# Side-chain swaps in a minibinder against a GGDEF domain-containing protein

A lone phenylalanine sat among the aliphatic and polar side chains of a helix in the target, a GGDEF domain-containing protein from the Microgenomates group. The starting design, a 69-residue minibinder, was modelled with its two helices against this surface. All structures and binding effects here, however plausible, were computed rather than measured.

Target sequence: MADTKTDLSYEAAREANIKIGGTEEGRKVLSDEKIGKSVLDTFEEVEKLKTESIRDVLTGLHNYGFLMKELEERTKDKDKKLALIWVDMDNFKQINDTFGHEAGNSVIRGVARVLTNKTRINTDGFVARYGGDEFVVVLPGYTDLESLKLRGEEIREAVSGTNFRVGQKEIRQTVSVGVGLWDGKETAEEFLERIDKAMYEAKNKGRDLVLEAK

Starting binder: GLTEKELREIRRKRIEKTRKALIKRAKMLIEILFAKAEASKSRKEKKEIEAIIYRLQEDLKWLKNLKVQ

This is the structural model for those sequences.
Amino acid sequence: MADTKTDLSYEAAREANIKIGGTEEGRKVLSDEKIGKSVLDTFEEVEKLKTESIRDVLTGLHNYGFLMKELEERTKDKDKKLALIWVDMDNFKQINDTFGHEAGNSVIRGVARVLTNKTRINTDGFVARYGGDEFVVVLPGYTDLESLKLRGEEIREAVSGTNFRVGQKEIRQTVSVGVGLWDGKETAEEFLERIDKAMYEAKNKGRDLVLEAK
Amino acid sequence: GLTEKELREIRRKRIEKTRKALIKRAKMLIEILFAKAEASKSRKEKKEIEAIIYRLQEDLKWLKNLKVQ
């Protein structure tokens, strides 16, 4: 009934199982209305679950697990050009305490939107929610620390200049930002830790700042 | 409105229900396909069925190890 030419799940499953279309009997297994459909539905549903499992439920950004897996893969190639921007919301607990958790969630979604809009990500870059009120932007291809610092400053300014409307409330939010280029030698965890320290130092120096990692 | 913790829990329960259903369905399909492969008189058809089984077994492994955040 629903075996149209536009069923990309069916075509993908057939191509991934390179031997399936080699005989009439193999084609009959996939063409069998009950068995073939159930196999293809299962492949499709698993792929949907895989896609959902890498996303943050509140923001739709990539989640921590995806971030770590991607950084581990990308730091295996010492010639890879890679940068991180770590963004942490300033005094976010006070928003929850003052306006409630629904307002806090709306501000988090708003900051996520600003990050997505201000990050010109090609096919390999992305924004992830690290946890709570923290975000990490992964930028492949960056080799210039000054342009990276300018990008971090653009993000900081965009967030501070945004009036986050939650119902009848207007909420202001700033972020503290750490930026840095991968040195081609540190592990994913060492790289993240170095950028995290720069972000933490920005908080210690008065918040609403961008600092480069040393 | 729902808290982030409540949203995560609703999503976690839905994903877990889907995961369990897919595990059960994949296991059933593997059993059916093994029987079809055993009954096949075509070596090519048998090989193609076994490729589908392999893919289902890989998906089953992934499903069993899935951790939901």

Every swap was made in the binder, and each candidate was built from and compared with the running best, initially the starting design.

## Candidate 1

Swapping Lys36 to Val, Leu63 to Asn and Leu66 to Phe was predicted to be severely damaging. No reliable pose emerged. Previously, Lys36 had grazed target Ile35, Leu63 had brushed target Val46 and Leu49, and Leu66 had rested on that same leucine. Polar Asn may have suited this greasy patch poorly, but no swap was tested alone.

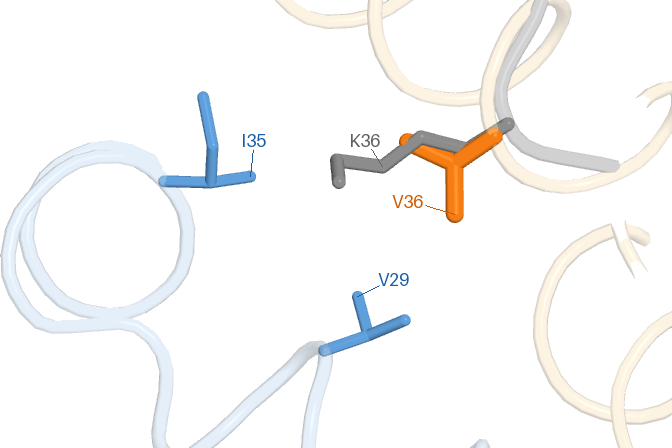
Lys36 to Val, overlaid on the earlier pose near target Val29 and Ile35, with the old side chain gray, the new one orange and target residues blue. The close-ups each come from a single predicted structure, whose polar contacts are dashed; the text goes by what most predictions agree on, which may be fewer bonds.

## Candidate 2

With Arg8 to Trp, Ala51 to Gln and Leu66 to Lys, the design scored level with the running best. The pose shifted, and position 8 traded its salt bridge to target Asp56 for packing against target Asn63, Tyr64 and Gly65. Lys66 left target Leu49, which binder Arg19 now covered, while position 51 still lacked a steady partner. Gains and losses may have cancelled.

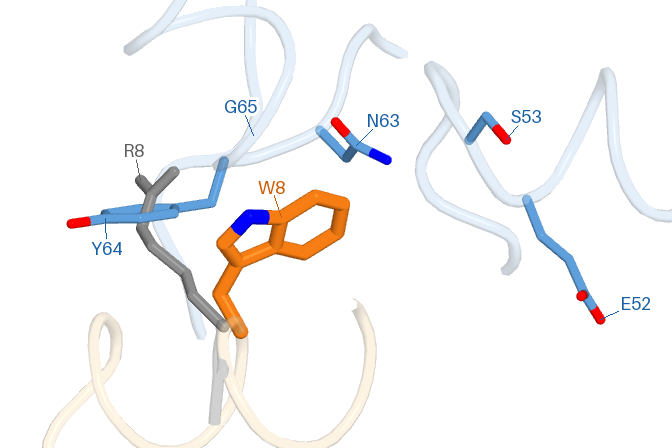
Arg8 to Trp in the new pose, with target Glu52, Ser53, Asn63, Tyr64 and Gly65.

## Candidate 3

Glu4 to Ile, Ala51 to Asn and Gln69 to Ile were predicted to be tolerated, without benefit. Losing Glu4 removed a salt bridge to target Arg129, but also an unfavorable like-charge approach to target Asp56. Asn51 and Ile69, at previously idle positions, only skimmed the target. In the shifted pose, binder Arg8 moved from target Asp56 to Tyr64 and the Tyr130 backbone.

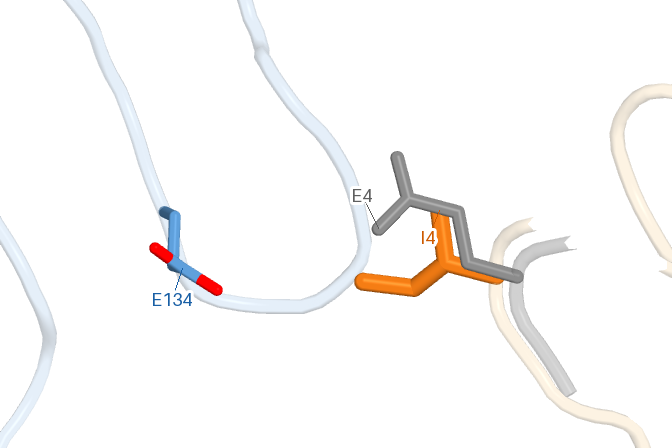
Glu4 to Ile in the new pose, with target Glu134.

## Candidate 4

Predicted binding was essentially unchanged by Glu4 to Ile, Ile49 to Tyr and Ile52 to Val. Position 4 again lost its charged partners as the pose moved. Tyr49 only grazed target Val29, where Ile had packed, though binder Glu48 took up that contact. The shorter Val52 kept target Val39 but lost Ile20, perhaps preserving enough nonpolar contact.

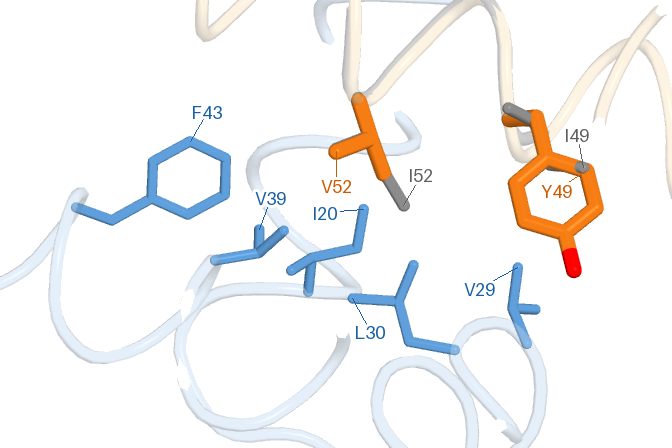
Ile52 to Val and Ile49 to Tyr in the new pose, with target Ile20, Val29, Leu30, Val39 and Phe43.

## Candidate 5

Leu22 to Arg and Asp59 to Gly made a far poorer predicted binder. The complex could not be modelled with confidence. Leu22 had nestled against target Thr42, Glu45 and Val46, while Asp59 had touched target Val46 and paired with Lys50. Burying a charge at the center could have been costly, as could replacing a salt bridge with helix-weakening Gly.

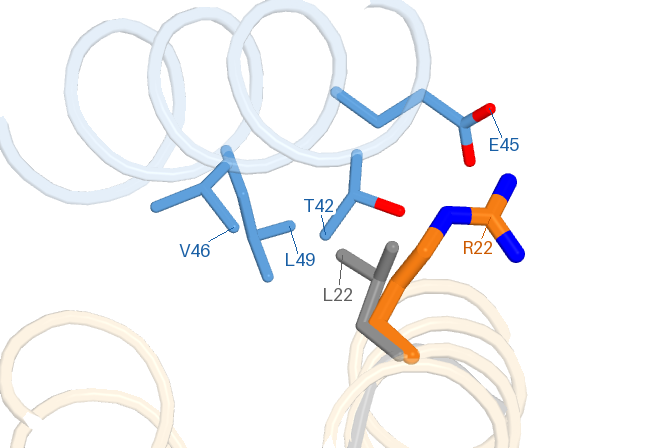
Leu22 to Arg, overlaid on the earlier pose near target Thr42, Glu45, Val46 and Leu49.

## Candidate 6

The combination of Arg19 to Gln, Arg55 to Val and Leu66 to Ile scored neither above nor below the running best. Val55 gave up the salt bridge to target Glu47 but kept Phe43 and added Glu15, Ile18 and Lys19, so packing may have compensated. Ile66 held target Leu49 and reached Ser53. Gln19, like Arg before it, merely brushed target Leu49.

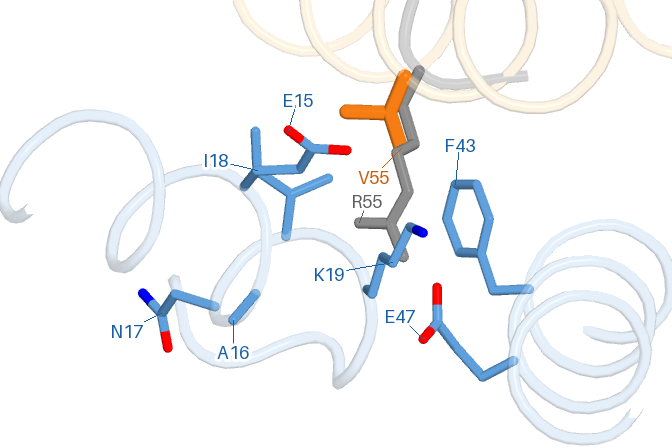
Arg55 to Val, with target Glu15, Ile18, Lys19, Phe43 and Glu47.

## Candidate 7

Arg8 to Pro together with Leu56 to Glu was predicted to impair binding. Pro8 lost the salt bridge to target Asp56 and may have distorted the first helix. Glu56 still lay against target Phe43, but set a carboxylate where a hydrocarbon had met the ring. As the pose shifted, binder Leu22 lost target Thr42 and binder Leu66 lost target Leu49.

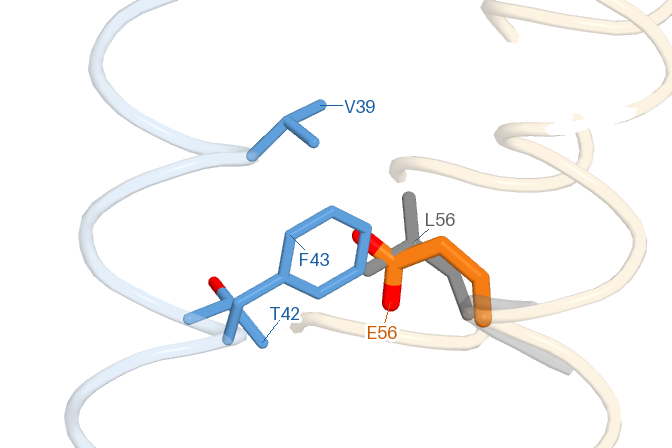
Leu56 to Glu, with target Val39, Thr42 and Phe43.

## Candidate 8

Glu48 to Trp and Arg55 to His gave an equally good predicted binder. Position 48 exchanged a hydrogen bond to target Thr23 and contact with Gly26 for packing on Val29. His55 lost target Glu47, retained Phe43 and hydrogen-bonded to the backbone of target Ala13 and Arg14. The salt bridge again looked replaceable.

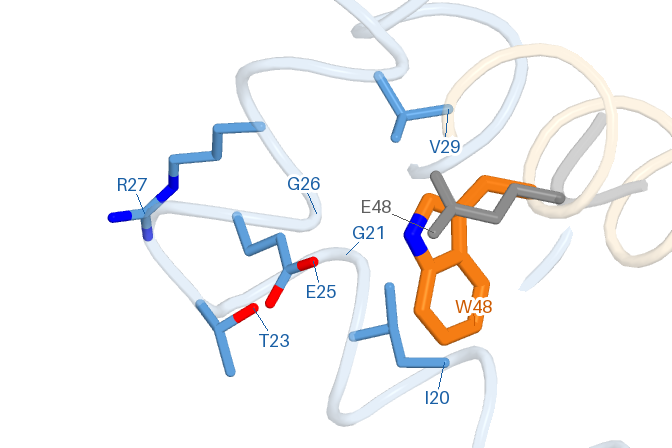
Glu48 to Trp, with target Thr23, Gly26 and Val29.

## Candidate 9

After Ala51 to Trp, Leu63 to Asn and Gln69 to Glu, the design scored far below the running best. Its placement on the target became uncertain. Neither Ala51 nor Gln69 had held a steady contact, and Leu63 had only grazed target Val46 and Leu49, so lost contacts explained little. Asn63, shared with candidate 1, was a suspect, though bulky Trp51 might also have crowded the interface.

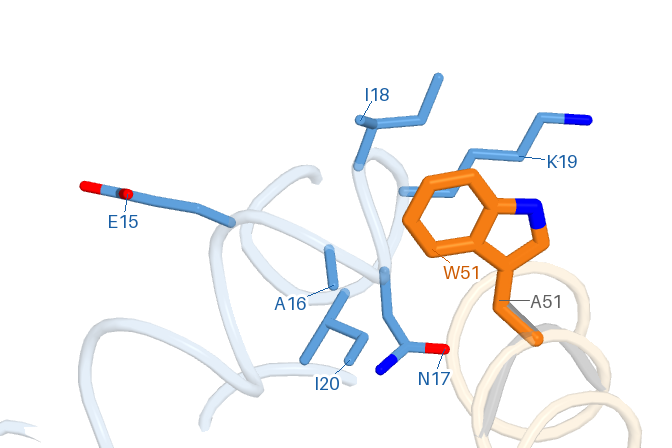
Ala51 to Trp, overlaid on the earlier pose near target Glu15 through Ile20.

## Candidate 10

Leu7 to Tyr and Ile52 to Tyr were predicted to be neutral. Tyr7 lost the leucine's faint contact with target Val57 and Leu58. Tyr52 moved from target Ile20 and Val39 to Val29, Leu30 and Phe43, suggesting that this nonpolar patch could accommodate a ring. The pose shifted, breaking the salt bridges of binder Glu4 and Arg8.

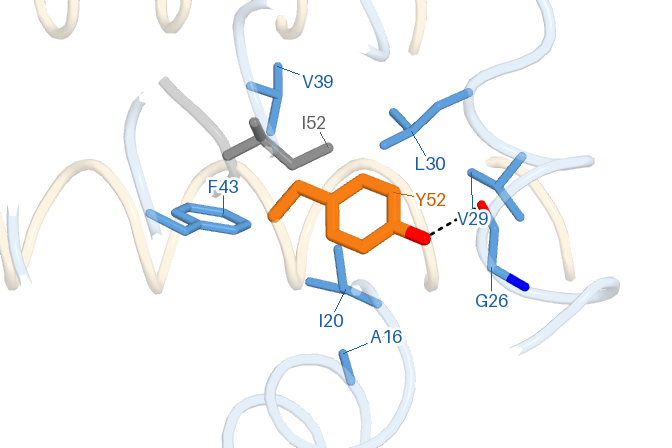
Ile52 to Tyr, with target Ile20, Val29, Leu30, Val39 and Phe43.

## Candidate 11

Swapping Ile32 to Phe and Lys36 to Arg left predicted binding about where it was. Phe32 covered target Ile35 as Ile had, and Arg36 replaced a glancing contact there with a salt bridge to target Asp32. An exposed ion pair at the rim may have been worth little. The starting design remained the running best.

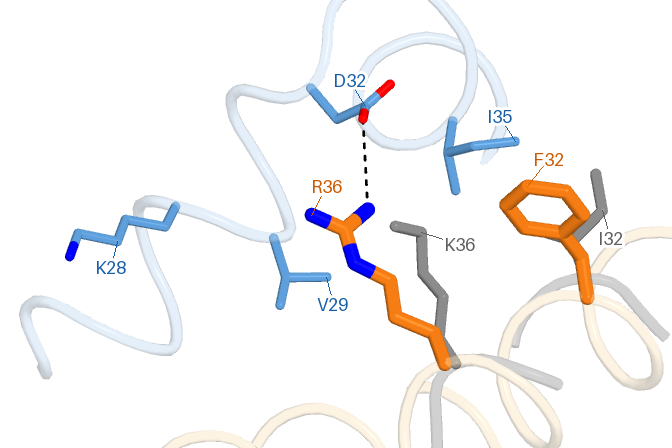
Lys36 to Arg and Ile32 to Phe, with target Lys28, Val29, Asp32 and Ile35.

## Candidate 12

Leu22 to Phe, Arg25 to Ile and Ile52 to Arg were predicted to impair binding greatly. The model settled on no dependable pose. Ile25 could not reproduce the arginine's hydrogen bond to target Thr42 or salt bridge to Glu45. Phe22 may have overfilled the leucine's place beside target Val46, and Arg52 brought charge where Ile had met target Ile20 and Val39. Any of these could have been responsible.

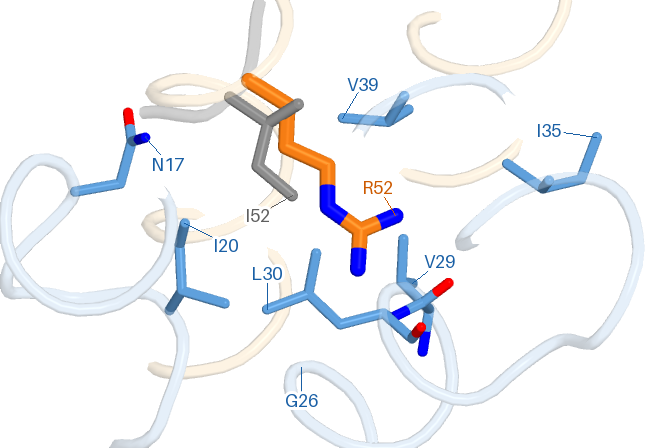
Ile52 to Arg, overlaid on the earlier pose near target Ile20, Val29, Leu30, Ile35 and Val39.

## Candidate 13

A much poorer predicted binder resulted from Arg11 to Val, Leu29 to Met and Leu56 to Glu. No trustworthy complex was obtained. Arg11 had lain on target Val57 and hydrogen-bonded to the backbone of target Glu52 and Arg55, while Leu29 had covered target Ser38 and Val39. Glu56, shared with candidate 7, again suggested that acid suited target Phe43 poorly, although it was never isolated.

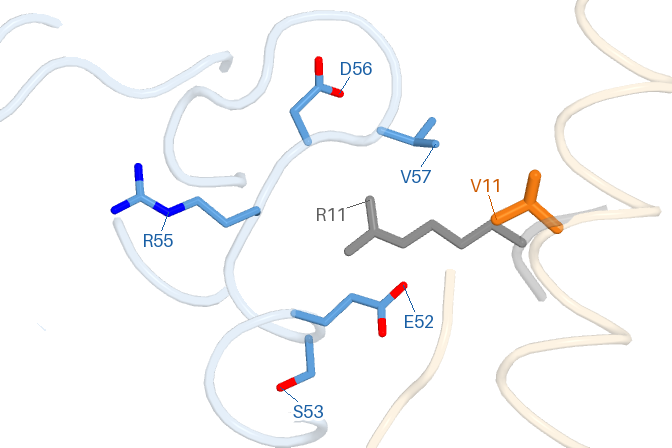
Arg11 to Val, overlaid on the earlier pose near target Glu52, Ser53, Arg55, Asp56 and Val57.

## Candidate 14

Arg11 to His, Thr18 to Gln and Glu31 to Lys were predicted to improve binding. His11 kept target Val57 without the arginine's backbone hydrogen bonds, and binder Arg8 now leaned on that valine too. Gln18, longer than the idle Thr, reached target Glu45 with a hydrogen bond. Position 31 had no steady partner before or after. Credit could not be divided, and all three swaps entered the new running best.

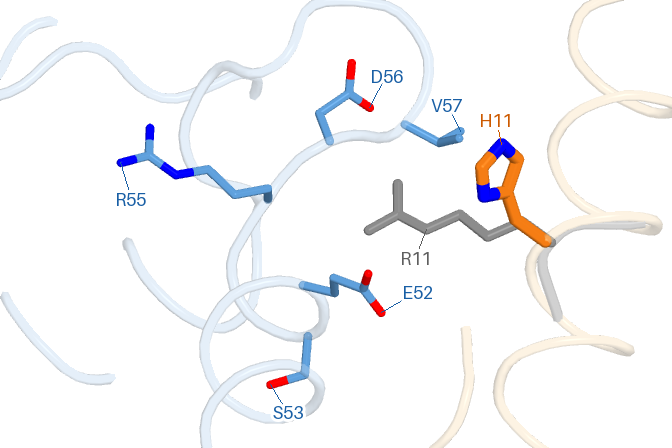
Arg11 to His, with target Glu52, Ser53, Arg55, Asp56 and Val57.

## Candidate 15

With Leu7 to Ile and Lys27 to Glu, the design scored above the running best. Leu7 had only skimmed target Leu58, Asn105 and Arg109, whereas Ile7 packed against Val57, plausibly a better fit for its branched shape. Binder Leu63 also settled onto target Val46. Position 27 made no steady target contact in either form, so any contribution was probably indirect. Both swaps were kept.

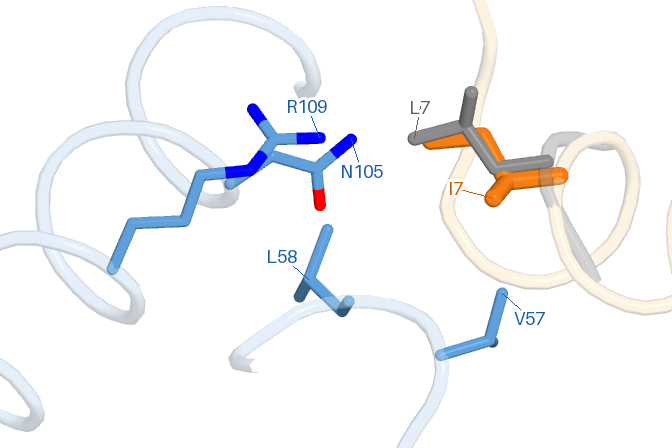
Leu7 to Ile, with target Val57, Leu58, Asn105 and Arg109.

## The resulting design

Candidate 15 was the overall best, a far better predicted binder than the start, with a confidently modelled interface. It carried Ile7, His11, Gln18, Glu27 and Lys31, although the Gln18 hydrogen bond was not among its final contacts.

Final binder: GLTEKEIREIHRKRIEKQRKALIKRAEMLIKILFAKAEASKSRKEKKEIEAIIYRLQEDLKWLKNLKVQ

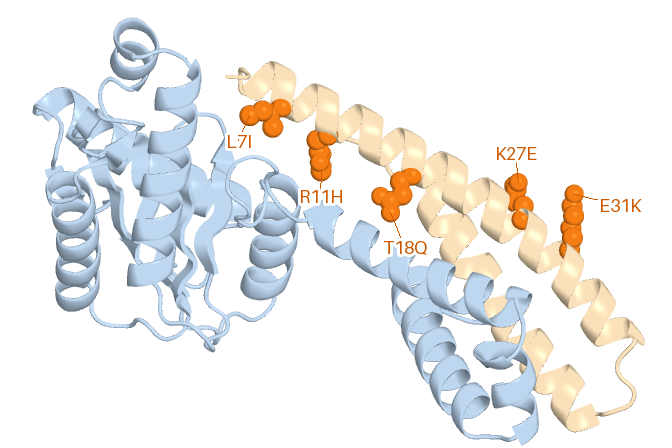
The final complex, with the target pale blue, the binder pale orange and side chains differing from the start as orange spheres.

## What the predictions favored

The predictions favored nonpolar cover along the target helix. Binder Leu29 and Ile52 met target Val39, Leu56 met Phe43, Leu22 and Leu63 met Val46, and Ile15, Trp62 and Leu66 met Leu49. Binder Ile7, Arg8 and His11 gathered around target Val57 in the following loop.

Complementary charges flanked this core, with binder Arg25, Arg14 and Arg8 facing target Glu45, Glu52 and Asp56, and binder Asp59 facing target Lys50. The salt bridges from binder positions 4, 8 and 55 appeared replaceable. Position 52 accepted Val or Tyr, and position 55 accepted Val or His while still touching target Phe43.

Because swaps always came in groups, the cautions remained inferences. The predictions argued against charge at binder positions 22, 52 and 56, extra bulk at 22, Asn at 63, Pro or Gly within the helices, and removing the partners of target Glu45 and Lys50.